Mutating a minibinder against a cupin

The target, a cupin from Pseudomonadota: MHNWGLARWFADGFGHDSPHFDCQSALNHDPCEERFGGSAMGVVMKPAVDAMTVTAVKGGTPLLPEKDRRSLGPHEFGGPYESRNLGDLFGLTQYGVMMETLPPGSRSSIRHWHTKSDEFVMVLEGELTLVTNEGETVTRSGMVVGFPAGKANAHHLINQSDADARFLVVGTRMPGDEVHYPHDDFKWAVSDDGTRFAAHKDGTPY

The starting minibinder, 72 residues long: MKNFMITITLKRDGKKKIVAEAIVEPDGKVIHFELISRDLNKPNGYSNFVLTDEEYEEVIEQFLEKLKEKLS

A model of the two together, with the target as the first chain:
Amino acid sequence: MHNWGLARWFADGFGHDSPHFDCQSALNHDPCEERFGGSAMGVVMKPAVDAMTVTAVKGGTPLLPEKDRRSLGPHEFGGPYESRNLGDLFGLTQYGVMMETLPPGSRSSIRHWHTKSDEFVMVLEGELTLVTNEGETVTRSGMVVGFPAGKANAHHLINQSDADARFLVVGTRMPGDEVHYPHDDFKWAVSDDGTRFAAHKDGTPY
Amino acid sequence: MKNFMITITLKRDGKKKIVAEAIVEPDGKVIHFELISRDLNKPNGYSNFVLTDEEYEEVIEQFLEKLKEKLS
């Protein structure tokens, strides 16, 4: 399970095994074999479910106490989050649907944009600061934002409030999509067996 | 010093598995942190593997220890 912000859920998706085998192939095998640990989650027992009953997957780094940050230096951590994969519960294959919960101080991801995948966000609860090339915009429950594929507007969400925030994110799963991280020496690369791995901008592995 | 990777393994079912990776800048900024739940004996490799709360705490503890060592 990847700890994904907006970009990663849609380029790689929860359960994504490689760019050579997109998320659709990972979702098409026997449903009974895919009901791991969360059997009620892999079998939709009702036509609709409360999203908050879907098992959350933890991710991200801790937010360090101020004293520990000072002893380690001025570090920037992304903070913890929880992700709930809503789309896979219903066997949706053409796009990812995730519900993300960000405690105060956490960010959704590093800033990124997609070459071929659209992204859509709706803030469900609390306040989140949207950061784009144009600057910062405070968003709140009910607000929406979209990021068309191929538009190089690197974005992410940060919870700068004092309460948990939650958002729905939808992203298309397009073959050949690439994620760009313009502010960081990081990209995804693909090995000969089709697995992706973290690499420097020049393509050499971490 | 260039950006570096920290990998974290846990022992599960008698085998060591890589369960997290992080990319860190030399000043300690974490630019990537991913929990990787892989079973390389399955077709997609890691679907539906979820860390327990205890396993997650161990991952974070190991990460912070290795980060401190790298930055010292």
């Amino acid at each position: 399970m990847h700890n994904w912000g907006l970009a990663r859920w849609f380029a790689d998706g929860f359960g994504h095994d490689s760019p050579h085998f997109d998320c659709q192939s990972a979702l098409n095998h026997d449903p009974c074999e895919e009901r791991f640990g969360g059997s009620a989650m892999g079998v939709v027992m009702k036509p609709a479910v409360d999203a908050m009953t879907v098992t959350a997957v933890k991710g991200g780094t801790p937010l360090l106490p101020e004293k520990d940050r000072r002893s380690l230096g001025p570090h920037e951590f992304g903070g913890p989050y929880e992700s709930r994969n809503l789309g896979d519960l219903f066997g949706l294959t053409q796009y990812g649907v995730m519900m993300e919960t960000l405690p105060p101080g956490s960010r959704s991801s590093i800033r990124h944009w997609h070459t071929k995948s659209d992204e859509f966000v709706m803030v469900l609860e609390g306040e989140l600061t949207l950061v784009t090339n144009e600057g910062e915009t405070v968003t709140r429950s009910g607000m929406v934002v979209g990021f068309p594929a191929g538009k190089a507007n690197a974005h992410h969400l940060i919870n700068q409030s004092d309460a948990d925030a939650r958002f729905l994110v939808v992203g298309t799963r397009m073959p050949g999509d690439e994620v760009h991280y313009p502010h960081d020496d990081f990209k995804w690369a693909v090995s000969d067996d089709g697995t992706r791995f973290a690499a420097h901008k020049d393509g050499t592995p971490y | 010093m260039k950006n570096f990777m920290i990998t974290i393994t846990l022992k599960r079912d008698g085998k060591k598995k890589i369960v997290a990776e992080a990319i860190v800048e030399p000043d300690g900024k974490v630019i990537h942190f991913e929990l990787i739940s892989r079973d390389l004996n399955k077709p997609n490799g890691y679907s539906n593997f979820v860390l327990t709360d205890e396993e997650y705490e161990e991952v974070i503890e190991q990460f912070l220890e290795k980060l401190k060592e790298k930055l010292s």

The binder's strands meet target Phe186, Trp188 and Tyr206, one of its loops runs beside target His75, Glu76 and Phe77, and its helix lies along the target stretch from Lys58 to Leu64. All structures and binding effects here are computed, and none has been tested by experiment. Each step mutates the best binder so far, called the reference, and is judged against it.

1. True or false: aspartate 53 to lysine would favor binding. False; it is predicted to disfavor binding, and the reference stands. Asp53, on the binder's helix, forms a salt bridge with target Lys58. Lysine would replace that attraction with repulsion, a plausible reason why the variant cannot be placed reliably on the target.

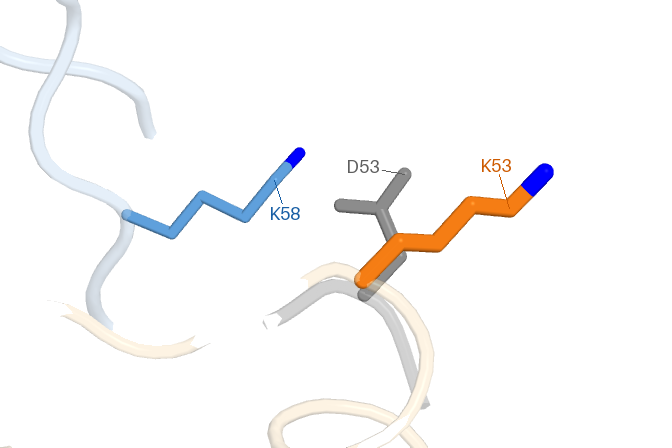
Aspartate 53 to lysine beside target Lys58, with the old side chain gray, the new one orange and the target blue. The close-ups each come from a single predicted structure, whose polar contacts are dashed; the text goes by what most predictions agree on, which may be fewer bonds.

2. Would isoleucine 36 to tryptophan be expected to raise or lower binding? Neither; predicted binding hardly changes, so isoleucine stays. The binder shifts, but neither side chain makes a lasting contact from this loop, so the added bulk apparently goes unused.

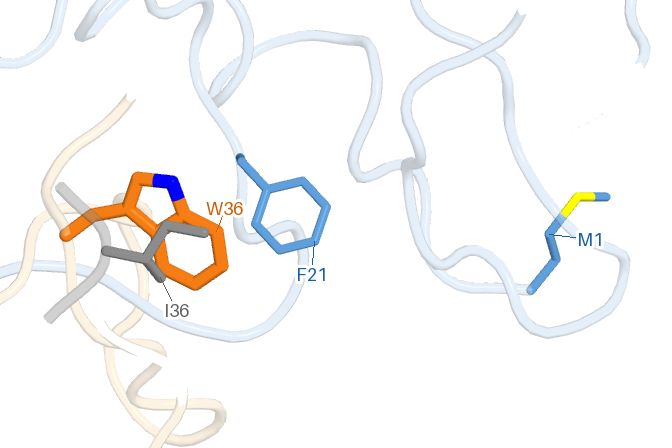
Isoleucine 36 to tryptophan, with target Met1 and Phe21.

3. Suppose we change methionine 5 to phenylalanine, phenylalanine 33 to threonine and proline 43 to serine. Is this a poorer binder? Yes, a poorer one by prediction, and we drop it. From the binder's strands, Met5 rests on target Tyr206 and Phe33 on target Gly60 and Thr61; loop residue Pro43 has no steady partner. The variant has no dependable placement, perhaps because strand packing is disturbed.

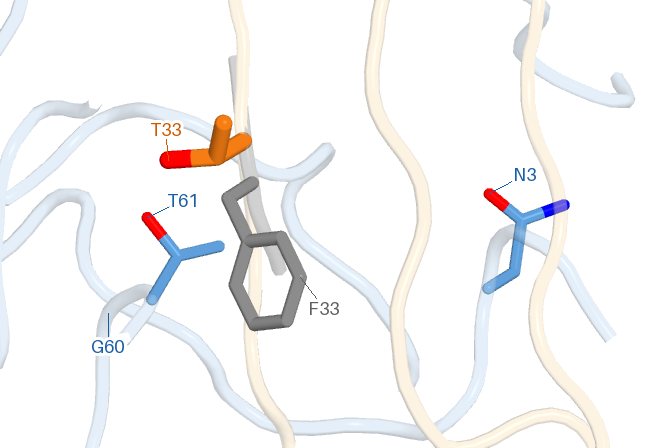
Phenylalanine 33 to threonine, with target Asn3, Gly60 and Thr61.

4. Before lysine 68 to serine goes on an order sheet, does it hurt binding? No, it is modelled as essentially neutral, and the reference stays. Lys68, late in the helix, leans on target Leu72. Serine loses that contact as the binder shifts, suggesting that it contributes little.

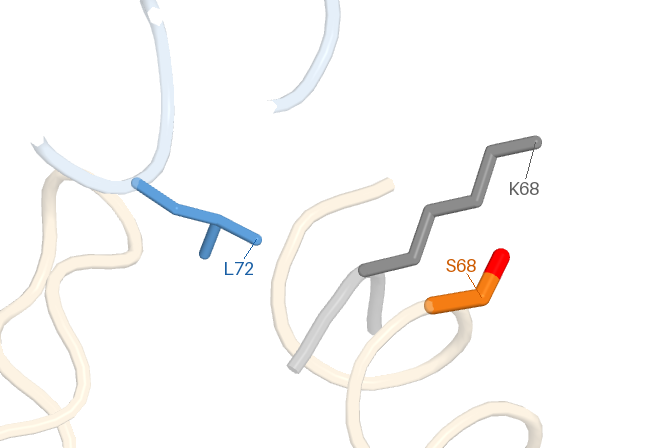
Lysine 68 to serine, with target Leu72.

5. True or false: serine 37 to threonine, asparagine 44 to serine and phenylalanine 49 to valine together favor binding. False; predicted binding is about the same, and none is kept. None of the original loop residues holds the target steadily. After a shift, Ser44 grazes target Thr195 and Arg196, and binder Lys2 pairs with target Asp202, without evident benefit.

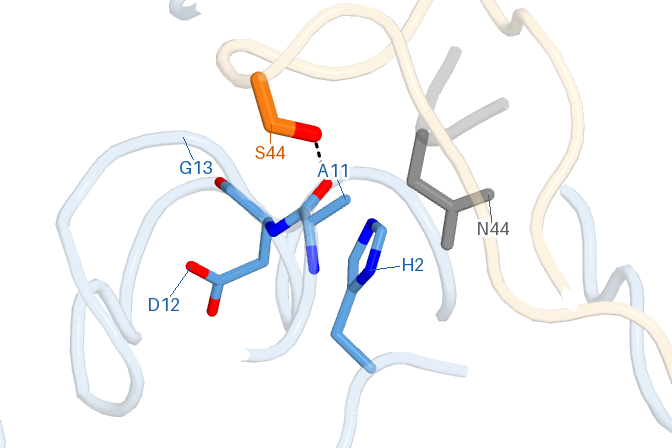
Asparagine 44 to serine, with the old binder overlaid on the new pose, and target His2, Ala11, Asp12 and Gly13.

6. Would glycine 28 to asparagine, valine 30 to arginine and tyrosine 46 to glutamine raise or lower binding? Lower it sharply, the prediction says, so all are discarded. In the reference's loops, Gly28 hydrogen-bonds to target His75 and Tyr46 touches target His2. Val30 sits against target Phe77 while its backbone bonds to target Glu76 and Arg107. No convincing complex forms for the variant; an arginine near target Arg107 may be repelled, though this step cannot isolate that.

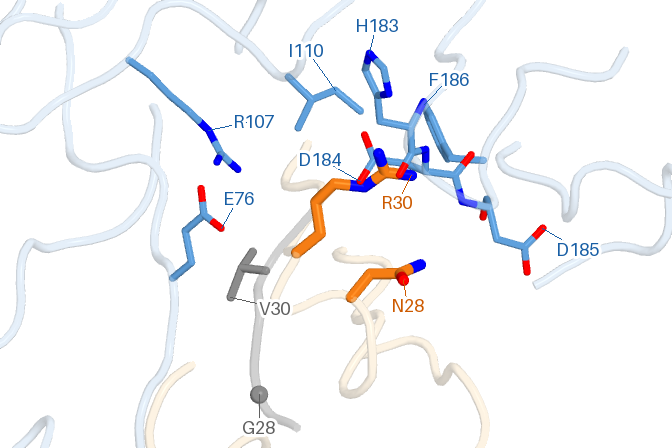
Valine 30 to arginine and glycine 28 to asparagine, overlaid on the earlier pose, with target Glu76, Arg107 and Asp184.

7. Suppose glycine 28 to threonine comes alone. Is the binder poorer? Yes, far poorer by prediction, so glycine stays. Gly28 bonds to target His75 through its backbone, while the variant finds no reliable position. Glycine permits backbone angles that branched threonine resists, and this loop probably needs that freedom.

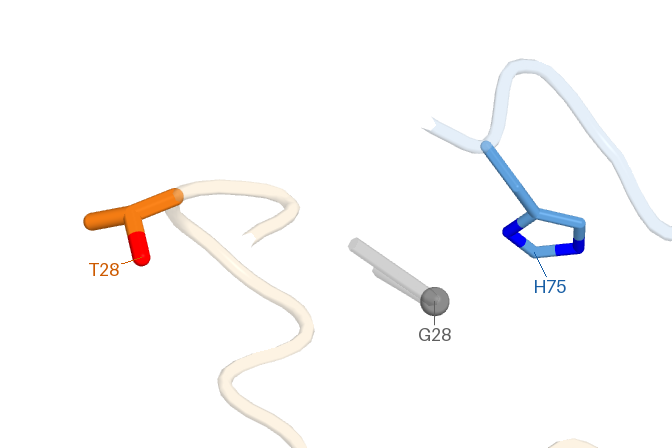
Glycine 28 to threonine, overlaid on the earlier pose, with target His75.

8. Before we order lysine 29 to isoleucine, aspartate 53 to glutamate and leucine 67 to methionine, do they hurt? Yes, predicted binding suffers badly, and we keep none. Loop residue Lys29 forms salt bridges with target Glu76 and Asp184; on the helix, Asp53 pairs with target Lys58 and Leu67 meets target Phe77. The variant's placement is uncertain. Losing the charge at 29 is a natural suspect, since the other mutations are conservative.

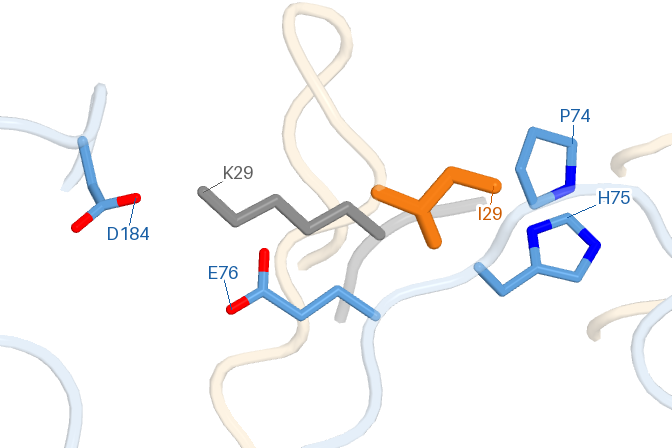
Lysine 29 to isoleucine, overlaid on the earlier pose, with target Glu76 and Asp184.

9. True or false: tyrosine 56 to glutamine favors binding. False; it is expected to disfavor binding, and tyrosine stays. From the helix, Tyr56 lies against target Lys58 and hydrogen-bonds to the backbone of target Gly60. Glutamine can hydrogen-bond too, but lacks the ring's reach and flat surface, which may explain why no clear binding position emerges.

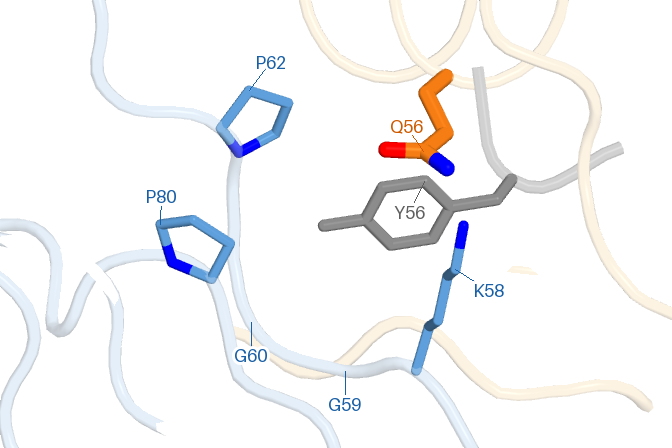
Tyrosine 56 to glutamine, with target Lys58, Gly59 and Gly60.

10. Should glutamate 34 to leucine, arginine 38 to methionine and tyrosine 46 to glycine raise or lower binding? Neither, by prediction, so the reference holds. As the binder shifts, strand position 34 trades its salt bridge with target Arg8 for glancing contact with target Met1, Asn3 and Trp188. Loop position 38 loses a faint touch on target Arg196, and 46 leaves target His2. The old contacts appear dispensable.

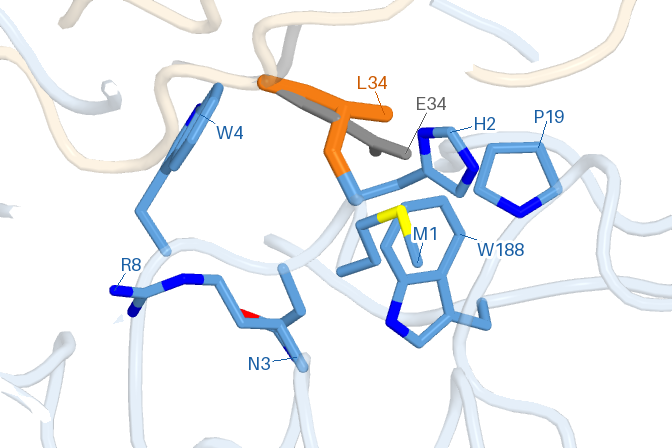
Glutamate 34 to leucine, with target Met1, Asn3, Arg8 and Trp188.

11. Suppose we combine glutamate 25 to leucine, glutamate 34 to leucine and leucine 35 to phenylalanine. Is the binder poorer? No, it is modelled as about equally good, and is not adopted. Loop residue Leu25 removes a like charge near target Asp184. Strand position 35, formerly brushing target Lys58 and Gly59, now presses on Gly59 and Gly60, and binder Ile31 and Phe63 gain packing as the pose shifts. Leu34 gives up target Arg8, however, so gains and losses may cancel, or all be small.

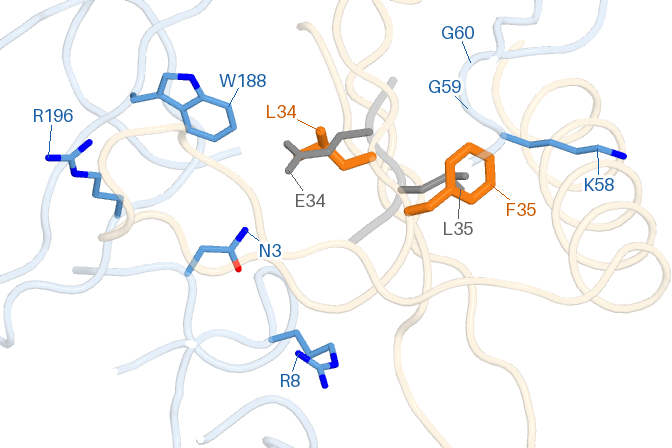
Leucine 35 to phenylalanine and glutamate 34 to leucine, with target Arg8, Gly59 and Gly60.

12. Before ordering valine 30 to tyrosine, glutamate 34 to threonine and tyrosine 56 to tryptophan, should we expect harm? Yes, predicted binding suffers greatly, and the reference remains. No trustworthy complex emerges. Glu34's bridge to target Arg8 has already seemed expendable, so the likelier trouble is extra bulk where Val30 fits against target Phe77, or Tyr56 against target Lys58.

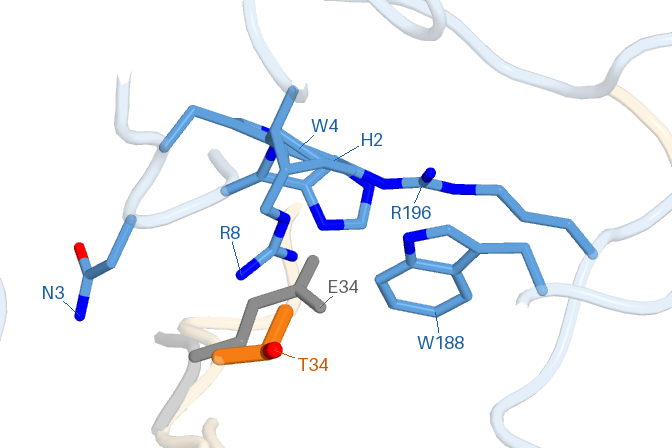
Glutamate 34 to threonine, overlaid on the earlier pose, with target Arg8, Trp188 and Arg196.

13. True or false: isoleucine 36 to leucine favors binding. True, by prediction, and this becomes the reference. Where isoleucine has no steady partner, leucine just brushes target Arg8, too little to explain the gain. The binder also shifts, bringing its Phe63 onto target Thr61 and its Leu71 backbone into a hydrogen bond with target Arg70, so the benefit may be indirect.

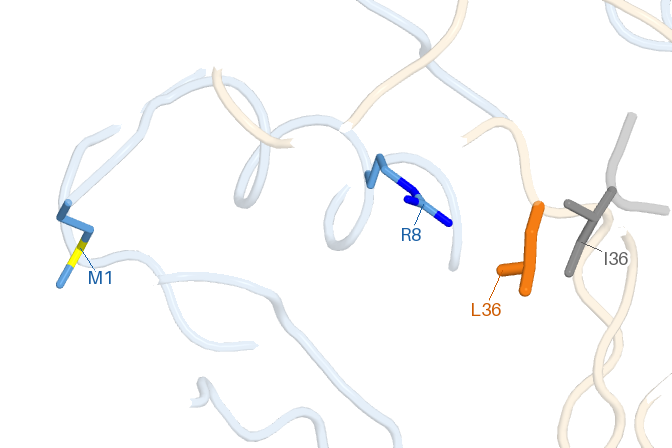
Isoleucine 36 to leucine, with target Met1 and Arg8.

14. Would aspartate 27 to serine, lysine 29 to arginine and histidine 32 to leucine raise or lower binding? Raise it, the prediction says, and all three are carried forward. In the loop, position 27 still skims target Arg70 and Leu72, and Arg29 preserves the bridges to target Glu76 and Asp184. Strand residue Leu32 keeps target Phe186 and Trp188 and adds Trp4, while a shift takes binder Ile23 off target Ala198. Nonpolar leucine plausibly suits this aromatic patch, but no mutation can be credited alone.

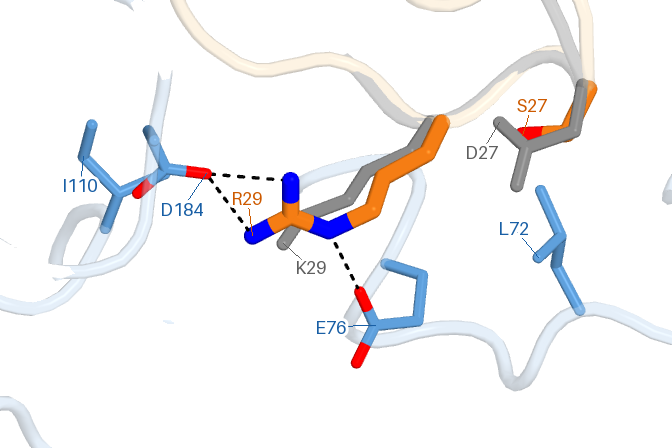
Lysine 29 to arginine and aspartate 27 to serine, with target Leu72, Glu76 and Asp184.

15. Suppose we add lysine 2 to glutamate, isoleucine 18 to glutamate and leucine 35 to glutamine. Is the binder poorer? No, it is predicted to be better, and becomes the reference. Loop position 2 and strand position 18 lack steady contacts before and after. Leu35 only grazes target Lys58 and Gly59, whereas Gln35 hydrogen-bonds to the backbone of target Gly60. With a shift, binder Glu34 pairs with target Arg196 and binder Ile60 reaches target Thr61. The amide may suit that exposed backbone, though the added charges could also matter.

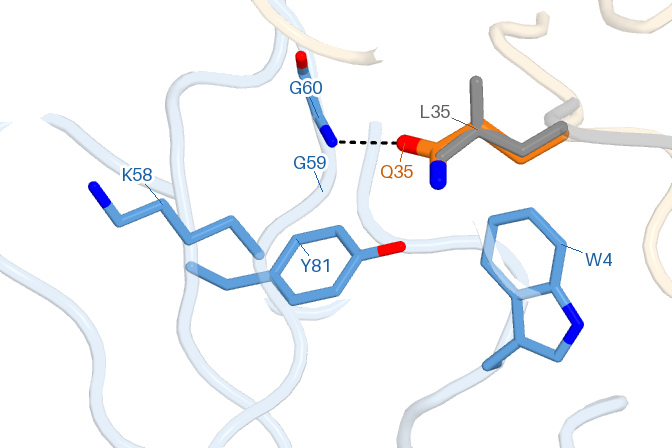
Leucine 35 to glutamine, with target Lys58, Gly59 and Gly60.

16. Before asparagine 48 to histidine, threonine 52 to histidine and tyrosine 56 to asparagine go on order, do they hurt? Yes, computed binding falls steeply, and none is kept. In the loop, Asn48 scarcely reaches target His20 and Thr52 has no steady partner. Tyr56 now lies on target Lys58 and Gly59 and bonds to the backbone of Gly59 and Gly60. The variant cannot be positioned with confidence, and step 9 points to the lost tyrosine as a likely contributor.

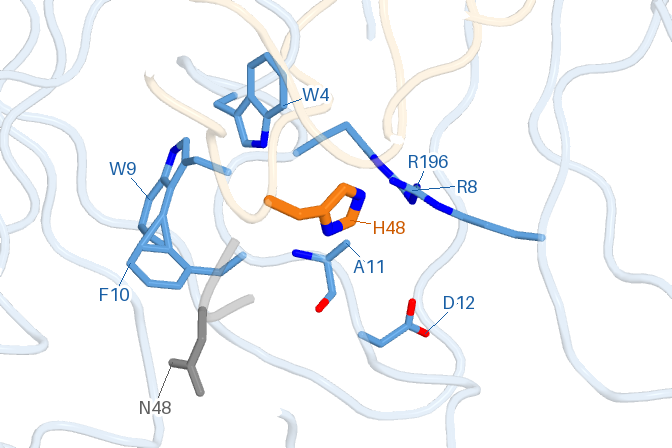
Asparagine 48 to histidine, overlaid on the earlier pose, with target Trp9, Phe10 and Asp12.

17. True or false: methionine 5 to serine, leucine 32 to methionine and threonine 52 to proline favor binding. False; they are predicted to disfavor it strongly, and are dropped. Met5 covers target Tyr206, and Leu32 now nestles among target Met1, Phe186 and Trp188. The variant has no credible placement. Lost strand packing could be responsible, as could a proline just before the helix, although Thr52 makes no steady contact.

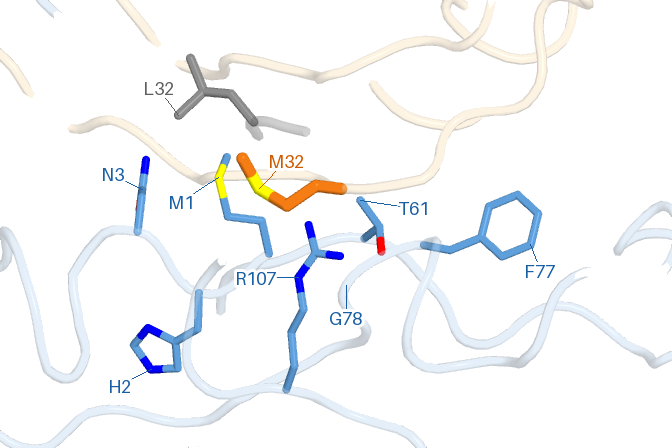
Leucine 32 to methionine, overlaid on the earlier pose, with target Met1, Phe77 and Arg107.

The best design carries the mutations of steps 13, 14 and 15: MENFMITITLKRDGKKKEVAEAIVEPSGRVILFEQLSRDLNKPNGYSNFVLTDEEYEEVIEQFLEKLKEKLS

It is predicted to bind far better than the start, with moderate confidence in the modelled interface.

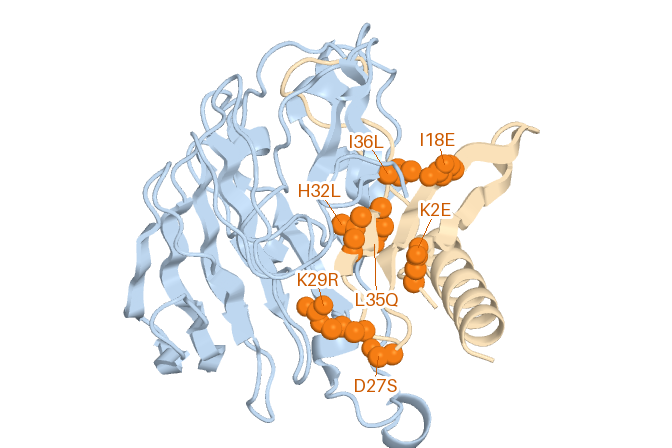
The final complex, with the target pale blue, the binder pale orange and side chains that differ from the start as orange spheres.

What, then, does this target want? The predictions favor a binder loop with glycine at 28, a positive side chain at 29 for target Glu76 and Asp184, and compact valine at 30 against target Phe77. On the strands, they favor nonpolar residues at 5 and 23 for target Tyr206, at 31 and 32 for the patch around target Phe186, and at 33 for target Thr61. Along target Lys58 to Gly60, they favor the binder's acidic Asp53, aromatic Tyr56 and hydrogen-bonding Gln35, followed by leucine at 36.

Single mutations argue against threonine at 28, lysine at 53 and glutamine at 56. Grouped mutations warn, less firmly, against removing the charge at 29, enlarging 30 or replacing Met5.